Substitutions in an antibody Fv modelled against a bacterial HNH endonuclease

Target, the HNH endonuclease (residues unprefixed): MARPYIPVEVERRVRSTAKNRCGYCLSPQHLVMARLEIDHIKPVSKGGSSEEINLWLACPLCNGYKSDKTTATDPDTGETVELFNPRTQVWSEHFYWTQDGLRIVGKTPTGRATVIALHLSNDPDALEVRSYWVLAGWHPPED

Starting Fv (heavy chain H:, light chain L:, each numbered sequentially): VH: DVQLQESGPSLVKPSQTLSLTCSVTGDSSPRDYWSWIRKFPGNRLEYMGFVTYSGNTDYNPSLKSRISITRDTSKNQYYLDLNSVTTEDTATYYCANLQRGYWGQGTLVTVSA VL: DIVLTQSPATLSVTPGNSVSLSCRASQSVILFLHWYQQKSHESPRLLIKYAITRMSGIPSRFSGSGSGTDFTLSINSVETEDFGMYFCQQMLGDSVTFGGGTKLEIK

Predicted complex (target, then binder):
């Protein structure tokens, strides 16, 4: 099935709960030209449900890199860990922004693995966009 | 606005640990980065590293084997420890918030026998 | 490390004349370049952030220009209070380096 049905009221509630920000890179809808996507935290291809508890908001870039992954390797410990879960985990406990606001640094095994897996700090287009947001005074986000 | 003030000893012997305190008052935020910078004789400035309210740190690679930057959030104070100092560590030490452009007044630390 | 080369090392000027101070980066820092003034026995004072944005309270005779690797601080009609050291600083990522400084002195 290419795309499971998600009721409009569920989608609206997920976007609102996520504060219209990508759960991974925190990019806000009003600064992203593409519509942020409803993401299955556990992908449908791996048995994930379309229930609200398994849904969050992700920008197309993060969602594309995440693909159907649920785990990744922490480069510091070599362990395979679960990716950051934006519905149940607190972003600032796993990540922080570099001083210039361009890069996301993982500070836990999950945070480090997620940064690598989703290219949160090494996608050249994302870095460039963030640099203009910083210069405009719109980034990094308050948390 | 925030105010920063460095404090600590002005004289340290070689091989000892240089320990300084940055006291922060005013409208600080948990999102602020508190950096240490030193100015050598001859006006060369060197970034040493930062610590955040939540304890995230980053250190200049040239110092990372000897440096520790820590904090006490209840006192809003940020600490620099530099181990195994030599006379080449003689400098004026500043704490700063580089993003907002706030600097302390600086404290001269001399390393000599 | 990104090396910032400032020139000239010393610039002598008569008050009322205009000057330009140069900062060149060894690789692009985009616009993440800042200018400081430091007078004798004072802490550094941030003048210009992000190459061109003058800080609140800084006189309009100070202006910044440039991007990438070549940056300029201009002071139109230098005043006696402007004499002192000027530093550029880059902050790309957590990488922070400073230029060697330009001393602005009375001619």
């Amino acid at each position: 099935m290419a795309r499971p049905y998600i009721p409009v009221e569920v989608e609206r509630r997920v976007r609102s709960t996520a504060k219209n920000r990508c759960g991974y890179c925190l990019s806000p809808q009003h600064l992203v030209m593409a519509r942020l996507e409803i993401d299955h935290i556990k992908p449908v291809s791996k048995g994930g449900s379309s229930e609200e508890i398994n849904l969050w908001l992700a920008c197309p870039l993060c969602n594309g890199y995440k693909s159907d992954k649920t785990t990744a390797t922490d480069p510091d410990t070599g362990e395979t860990v679960e990716l950051f879960n934006p519905r149940t985990q607190v972003w600032s406990e796993h990540f922080y922004w570099t001083q210039d606001g361009l890069r996301i640094v993982g500070k836990t095994p999950t945070g480090r693995a997620t940064v690598i897996a989703l290219h949160l700090s090494n996608d050249p287009d994302a870095l460039e966009v963030r640099s203009y947001w910083v210069l405009a005074g719109w980034h990094p986000p308050e948390d | 606005d925030v105010q920063l003030q460095e404090s600590g000893p002005s004289l340290v012997k070689p091989s000892q640990t240089l320990s300084l305190t940055c006291s922060v008052t005013g409208d600080s935020s948990p999102r602020d980065y508190w950096s240490w910078i030193r100015k050598f004789p001859g006006n060369r400035l060197e970034y040493m590293g930062f610590v955040t309210y939540s304890g995230n740190t980053d250190y200049n690679p040239s110092l990372k084997s000897r440096i520790s930057i820590t904090r006490d959030t209840s006192k809003n104070q940020y600490y620099l420890d530099l181990n195994s100092v030599t006379t080449e560590d003689t400098a004026t030490y500043y704490c700063a918030n580089l993003q907002r452009g706030y600097w302390g007044q600086g404290t001269l630390v001399t390393v000599s026998a | 490390d990104i090396v910032l080369t400032q020139s000239p090392a010393t610039l002598s000027v008569t008050p009322g004349n205009s000057v330009s101070l140069s900062c060149r980066a060894s690789q692009s820092v985009i616009l993440f370049l800042h200018w400081y003034q430091q007078k004798s026995h004072e802490s550094p004072r941030l003048l210009i952030k992000y190459a061109i944005t003058r800080m609140s309270g800084i006189p309009s005779r100070f202006s910044g220009s440039g991007s990438g690797t070549d940056f300029t601080l201009s002071i139109n009609s230098v005043e006696t209070e402007d004499f002192g050291m000027y530093f550029c600083q880059q902050m790309l990522g957590d990488s922070v380096t400073f230029g060697g400084g330009t001393k602005l002195e009375i001619k």

All structures and effects described here come from a prediction model rather than from measurement, and may not reflect real binding.

If L:L92→M is made in CDR-L3, predicted binding stays about the same. The leucine only grazes target D100 and L102, whereas methionine settles against L102. Elsewhere, gains such as a hydrogen bond from H:N56 to K107 come with losses, including the hydrogen bonds of H:Q99 and L:D94 to target Q99. These changes may cancel, and the starting design remains the baseline.

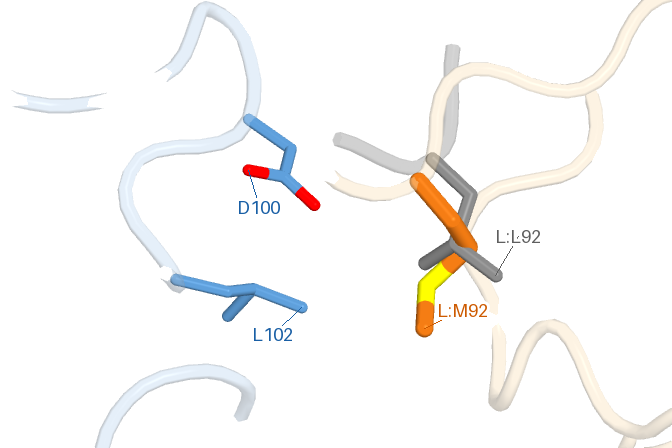
L:L92→M beside target D100 and L102, with the old side chain in gray, the new one in orange and target residues in blue. In every panel, a dashed line is a polar contact in that particular model; only those that persist from model to model count as bonds in the text.

With H:Q99→F in CDR-H3, modelled binding suffers greatly. The glutamine hydrogen-bonds to the target's own Q99, a loop residue contacted by both binder chains. Phenylalanine is bulkier and cannot make that bond. The mutant cannot be placed reliably on the target, so its contacts are unknown, and it is discarded.

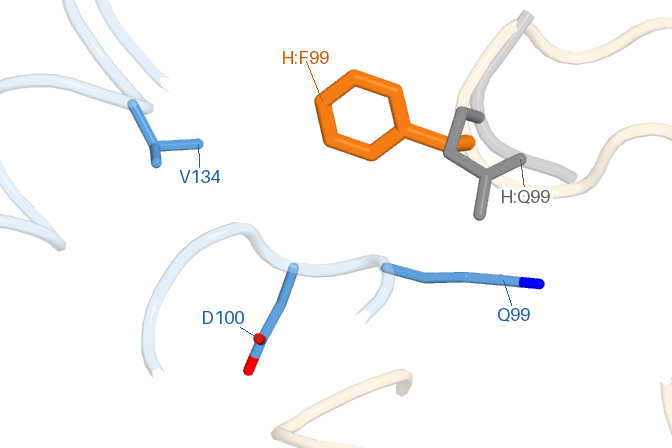
H:Q99→F with target Q99, D100 and V134.

Relative to the baseline, the mutant combining H:Y33→N in CDR-H1 and L:Y50→N in CDR-L2 is predicted to bind far worse. H:Y33 hydrogen-bonds to the backbone of W97 and rests against target Q99, while L:Y50 covers the helical residues V134 and L135. No dependable complex emerges for the mutant. Exchanging both rings for short amides probably removes too much contact surface, although the loss cannot be assigned to either site.

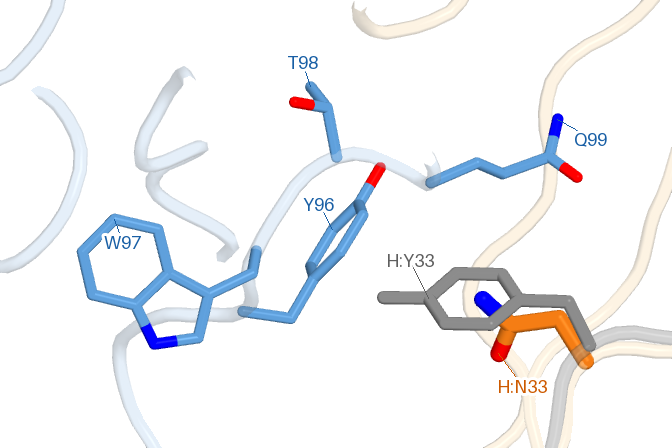
H:Y33→N near target Y96, W97, T98 and Q99, with the mutant superimposed on the baseline pose.

When H:F50→S and H:T57→V are made together in CDR-H2, expected binding goes down. Serine replaces the ring's contact with target Q99 by a hydrogen bond, and valine, like the threonine before it, only brushes Y96. Some new contacts appear elsewhere, but L:G93 and L:D94 lose their hold on the T98–D100 loop. The weakened CDR-L3 grip may outweigh the new bond. Neither substitution is kept.

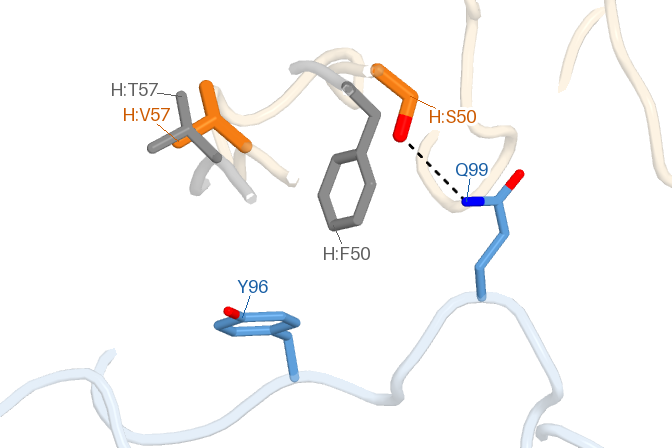
H:F50→S and H:T57→V with target Y96 and Q99.

For H:S54→R in CDR-H2, predicted binding improves. The serine makes only marginal contact with K107. Arginine reaches much farther, lying against and hydrogen-bonding to S92 and forming a salt bridge with D143, the last residue of the target sequence. Nearby, H:N56 gains a hydrogen bond to K107. A long, positively charged side chain seems to recruit polar partners that serine cannot reach, and this mutant becomes the baseline.

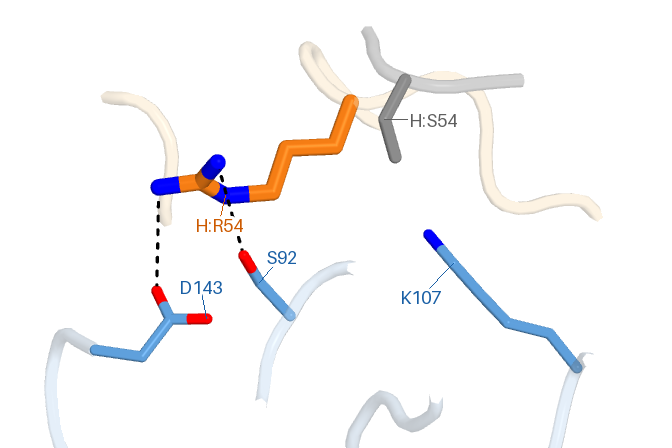
H:S54→R with target S92, K107 and D143.

Compared with this baseline, L:Y50→W is expected to bind worse. Tryptophan meets the same V134 and L135 as tyrosine, so the larger ring finds no new partner. Meanwhile, H:Q99 loses its hydrogen bond to target Q99, and H:R54 sits less closely against S92. The added bulk may shift the Fv slightly, and tyrosine is retained.

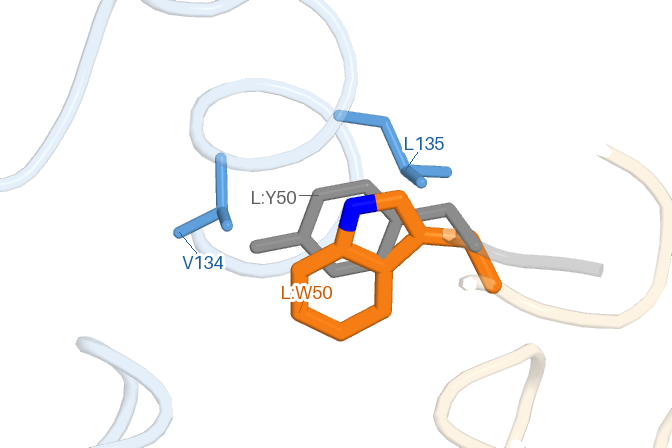
L:Y50→W against target V134 and L135.

If L:F32→I is introduced in CDR-L1, modelled binding drops. The phenylalanine bridges two parts of the target, touching D100 and L102 in the loop and S131 and V134 in the helix. Isoleucine keeps only L102. The neighbouring L:L31 moves from L135 to Y132, and the hydrogen bond from H:Q99 disappears. Hydrophobicity alone appears insufficient here, probably because spanning the site takes a broad ring.

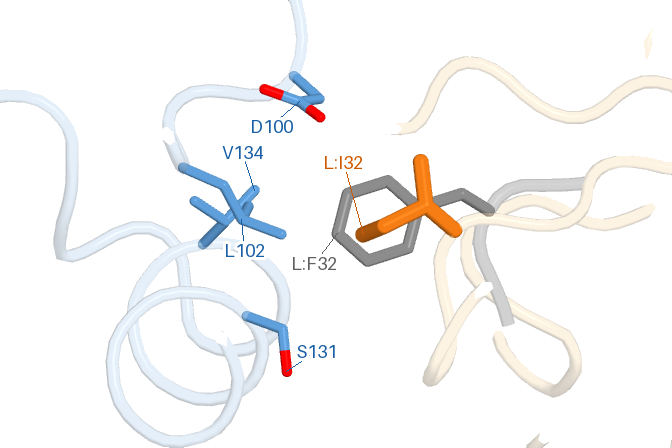
L:F32→I among target D100, L102, S131 and V134.

In the case of H:N56→I in CDR-H2, predicted binding suffers severely. Asparagine lies against Y96 and hydrogen-bonds to K107. Isoleucine touches both residues but offers no polar group, and H:R54 loses its close fit to S92. A bulkier, wholly nonpolar side chain may be poorly suited to the space beside the lysine's charge. The baseline keeps asparagine.

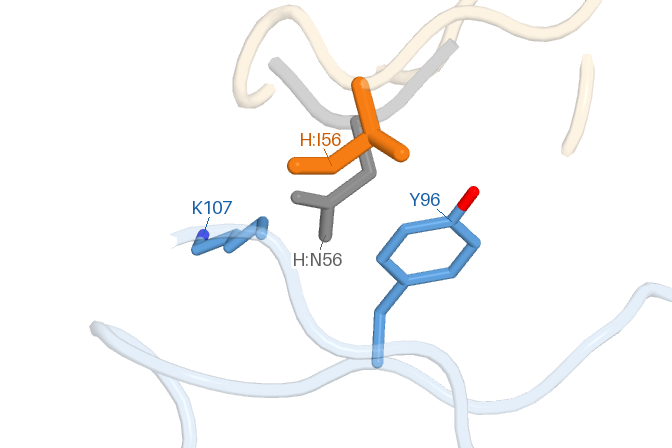
H:N56→I with target Y96 and K107.

Against the baseline, L:L92→R is predicted to bind more weakly. Like leucine, arginine only skims D100 and L102, and it forms no salt bridge with the aspartate. The hydrogen bond between H:Q99 and target Q99 is also lost. The direct contacts explain little, but a positive charge may be unwelcome near target R103. The substitution is dropped.

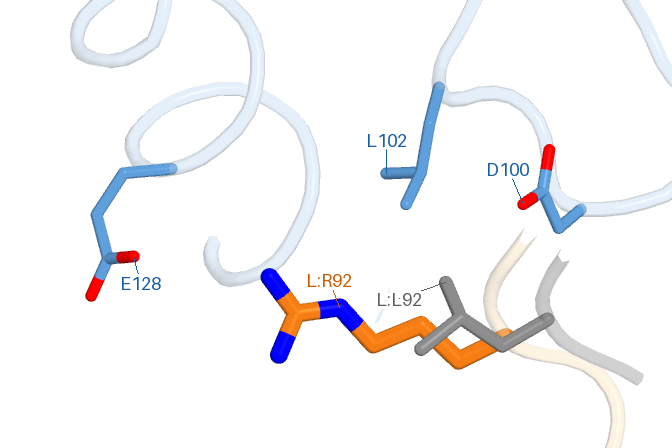
L:L92→R near target D100, L102 and E128.

When H:Q99→F is made on the baseline that now carries H:R54, expected binding again falls sharply. This time the mutant can be placed on the target, and its ring makes only glancing contact with target Q99, where glutamine makes a hydrogen bond. The result suggests that a rigid, nonpolar ring fits this polar site poorly, and glutamine stays.

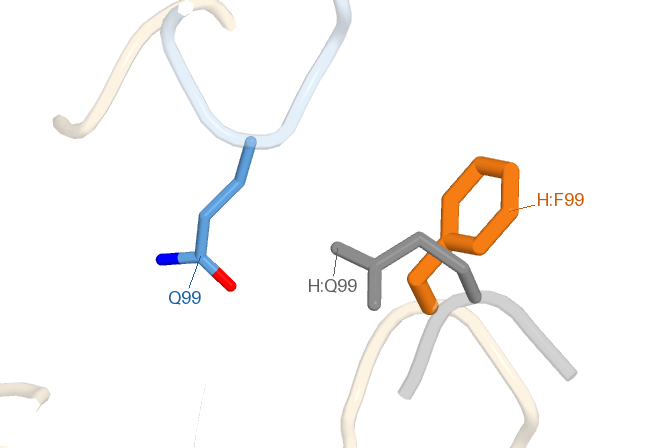
H:Q99→F beside target Q99.

With H:N56→L, modelled binding deteriorates greatly. No trustworthy arrangement of the complex is obtained, so the fate of the asparagine's contacts with Y96 and K107 cannot be followed. Leucine is close to asparagine in shape but lacks its amide. Together with the isoleucine mutant, this points to a need for polarity at this position.

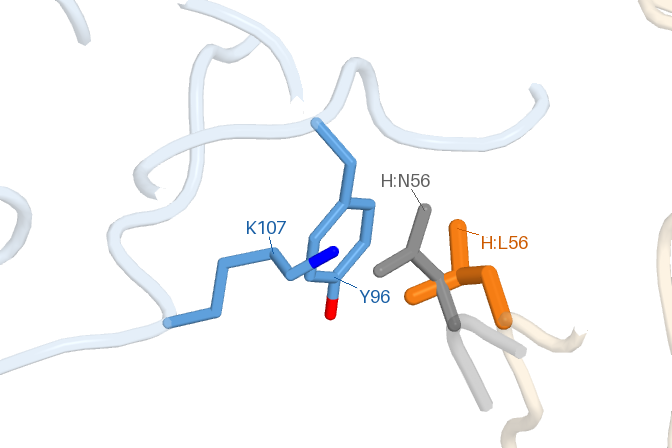
H:N56→L with target Y96 and K107.

Relative to the baseline, L:L92→E is predicted to bind better. Glutamate exchanges the leucine's faint contacts with D100 and L102 for a salt bridge to R103. The adjacent CDR-L3 residues also engage more closely, with L:M91 meeting D100 and L:G93 forming a backbone-to-backbone hydrogen bond to it. H:F50 gains contact with Y96, while H:R54 loosens against S92. Charge complementarity with R103 would account for the whole series, in which methionine is neutral, arginine unfavorable and glutamate favorable. This mutant becomes the baseline.

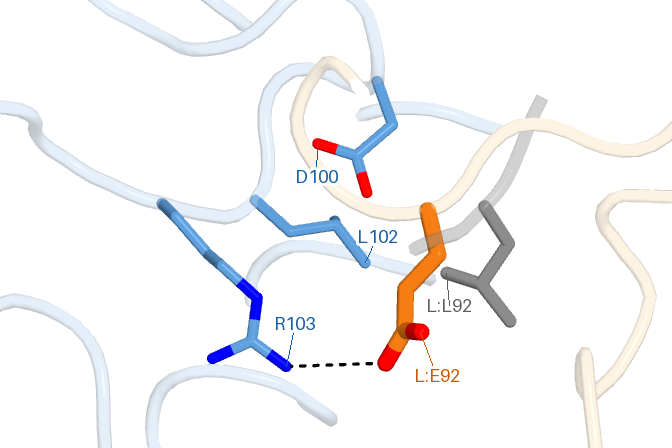
L:L92→E with target D100, L102 and R103.

If H:N56→G is made in the new baseline, predicted binding goes down steeply. Glycine removes the side chain that lies against Y96 and K107 and hydrogen-bonds to the lysine, and it may also make CDR-H2 more flexible. The mutant's position on the target is too uncertain to interpret. Simply avoiding a hydrophobic side chain does not appear to be enough.

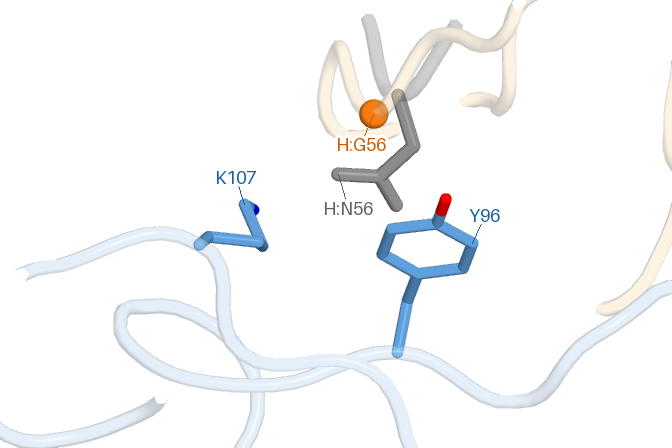
H:N56→G near target Y96 and K107.

For H:N56→T, expected binding is essentially unaffected. Threonine keeps the contact with Y96 but gives up those with K107, including the hydrogen bond. That bond is therefore unlikely to be the reason isoleucine, leucine and glycine fare so poorly. A small polar side chain resting against Y96 better describes what the position seems to need. With no clear gain, the baseline retains asparagine.

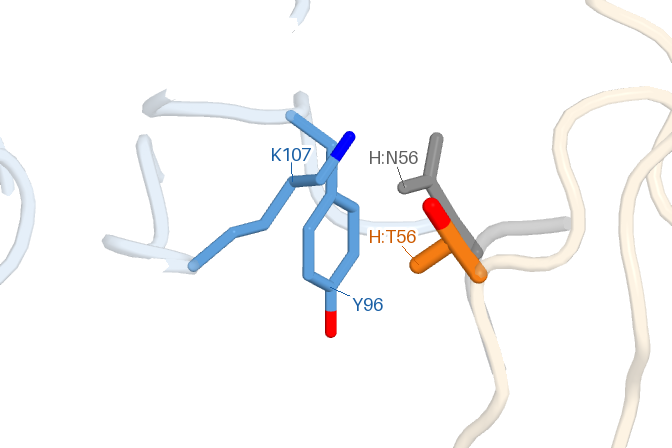
H:N56→T with target Y96 and K107.

Compared with the baseline, H:Q99→K is predicted to bind about equally well. Glutamine here hydrogen-bonds to both the side chain and the backbone of target Q99. Lysine gives up these bonds and only brushes P140, while H:R54 regains its fit against S92. The penalty for phenylalanine thus probably reflects its rigid, nonpolar bulk more than the missing bonds, since a flexible polar chain is tolerated without them. The baseline is unchanged.

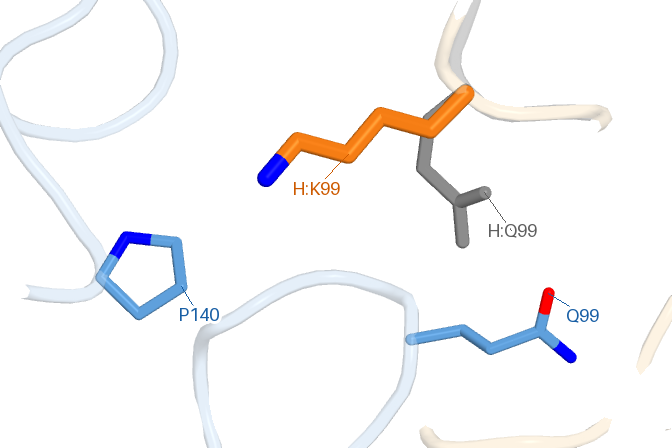
H:Q99→K with target Q99 and P140.

When H:F50→Q in CDR-H2 is paired with L:M91→H in CDR-L3, modelled binding falls a long way. Both original residues lie against target Q99, with H:F50 also touching Y96 and L:M91 also touching D100. The mutant yields no credible docked structure. Making both nonpolar neighbours of target Q99 polar may spoil the enclosure around it, but their separate effects are unknown, and both substitutions are rejected.

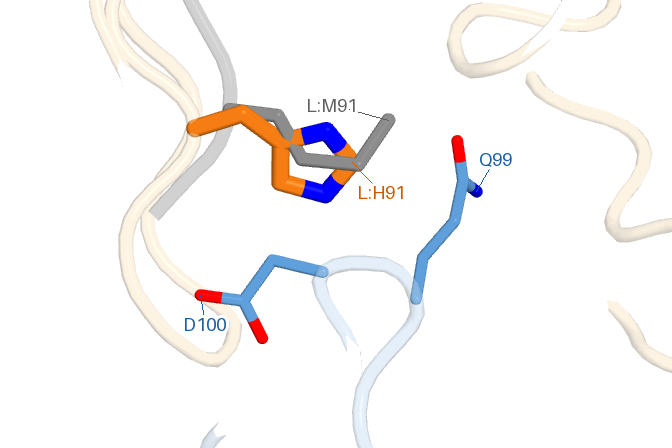
L:M91→H beside target Q99 and D100.

With H:Y33→F in CDR-H1 and L:D94→N in CDR-L3 together, predicted binding improves. Phenylalanine lacks the hydroxyl that bonds to the W97 backbone, but it stays against target Q99 and adds contact with T98. Asparagine preserves the aspartate's contact with T98 and its hydrogen bonds to Y96 and the backbone of target Q99. H:R54 again lies against S92, and H:F50 loses contact with Y96. Closer packing at T98 could help, as could removing a negative charge near D100, but neither substitution is tested alone. Both are carried forward.

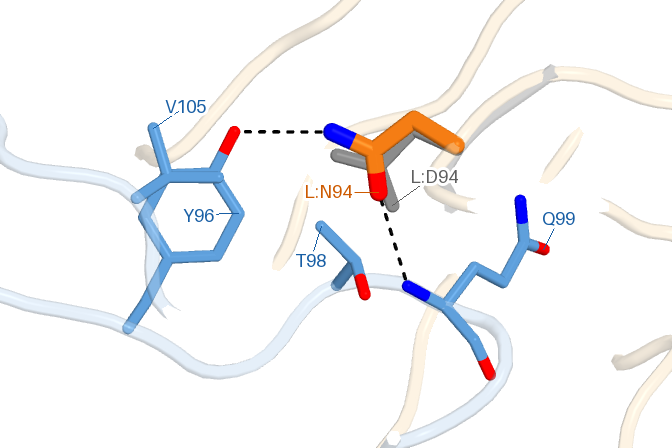
L:D94→N with target Y96, T98, Q99 and V105.

The best design overall carries H:Y33→F, H:S54→R, L:L92→E and L:D94→N. It is predicted to bind far better than the starting Fv, and its interface is modelled with confidence.

Final Fv: VH: DVQLQESGPSLVKPSQTLSLTCSVTGDSSPRDFWSWIRKFPGNRLEYMGFVTYRGNTDYNPSLKSRISITRDTSKNQYYLDLNSVTTEDTATYYCANLQRGYWGQGTLVTVSA VL: DIVLTQSPATLSVTPGNSVSLSCRASQSVILFLHWYQQKSHESPRLLIKYAITRMSGIPSRFSGSGSGTDFTLSINSVETEDFGMYFCQQMEGNSVTFGGGTKLEIK

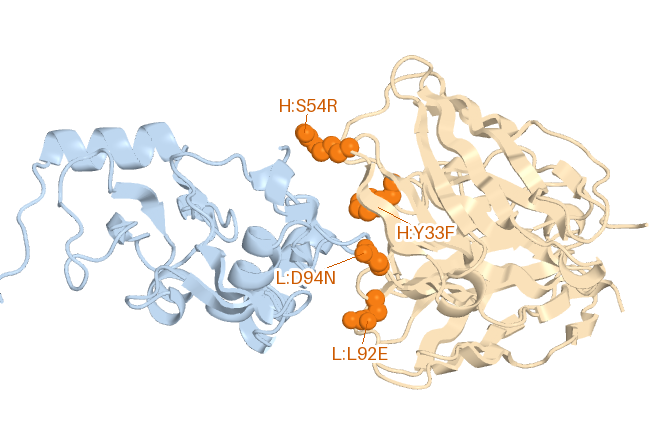
The final complex, with the target in pale blue, the binder in pale orange and side chains that differ from the start as orange spheres.

The predictions favor a binder that encloses the target's Y96–D100 segment, particularly Q99. In the final model, H:S35, H:Y47 and H:Q99 hydrogen-bond to that glutamine, H:F33 and L:M91 lie against it, and L:G93 and L:N94 bond to the loop backbone. H:99 suits a flexible polar residue, glutamine or lysine, and not phenylalanine. H:33 accepts an aromatic ring without a hydroxyl, at least alongside L:N94. Polar replacements at H:33, H:50, L:50 and L:91 are disfavored, though each is seen only in a double mutant.

On the helical side, the predictions favor aromatic rings of moderate size, with phenylalanine rather than isoleucine at L:32 to span L102 and V134, and tyrosine rather than tryptophan at L:50 over V134 and L135. Beside Y96 and K107, H:56 is best kept small and polar, as asparagine or threonine, avoiding isoleucine, leucine and glycine. At the edges of the site, the favored residues are an acid at L:92 to pair with R103, where arginine is to be avoided, and an arginine at H:54, whose bond to S92 persists in the final model although its salt bridge to D143 does not.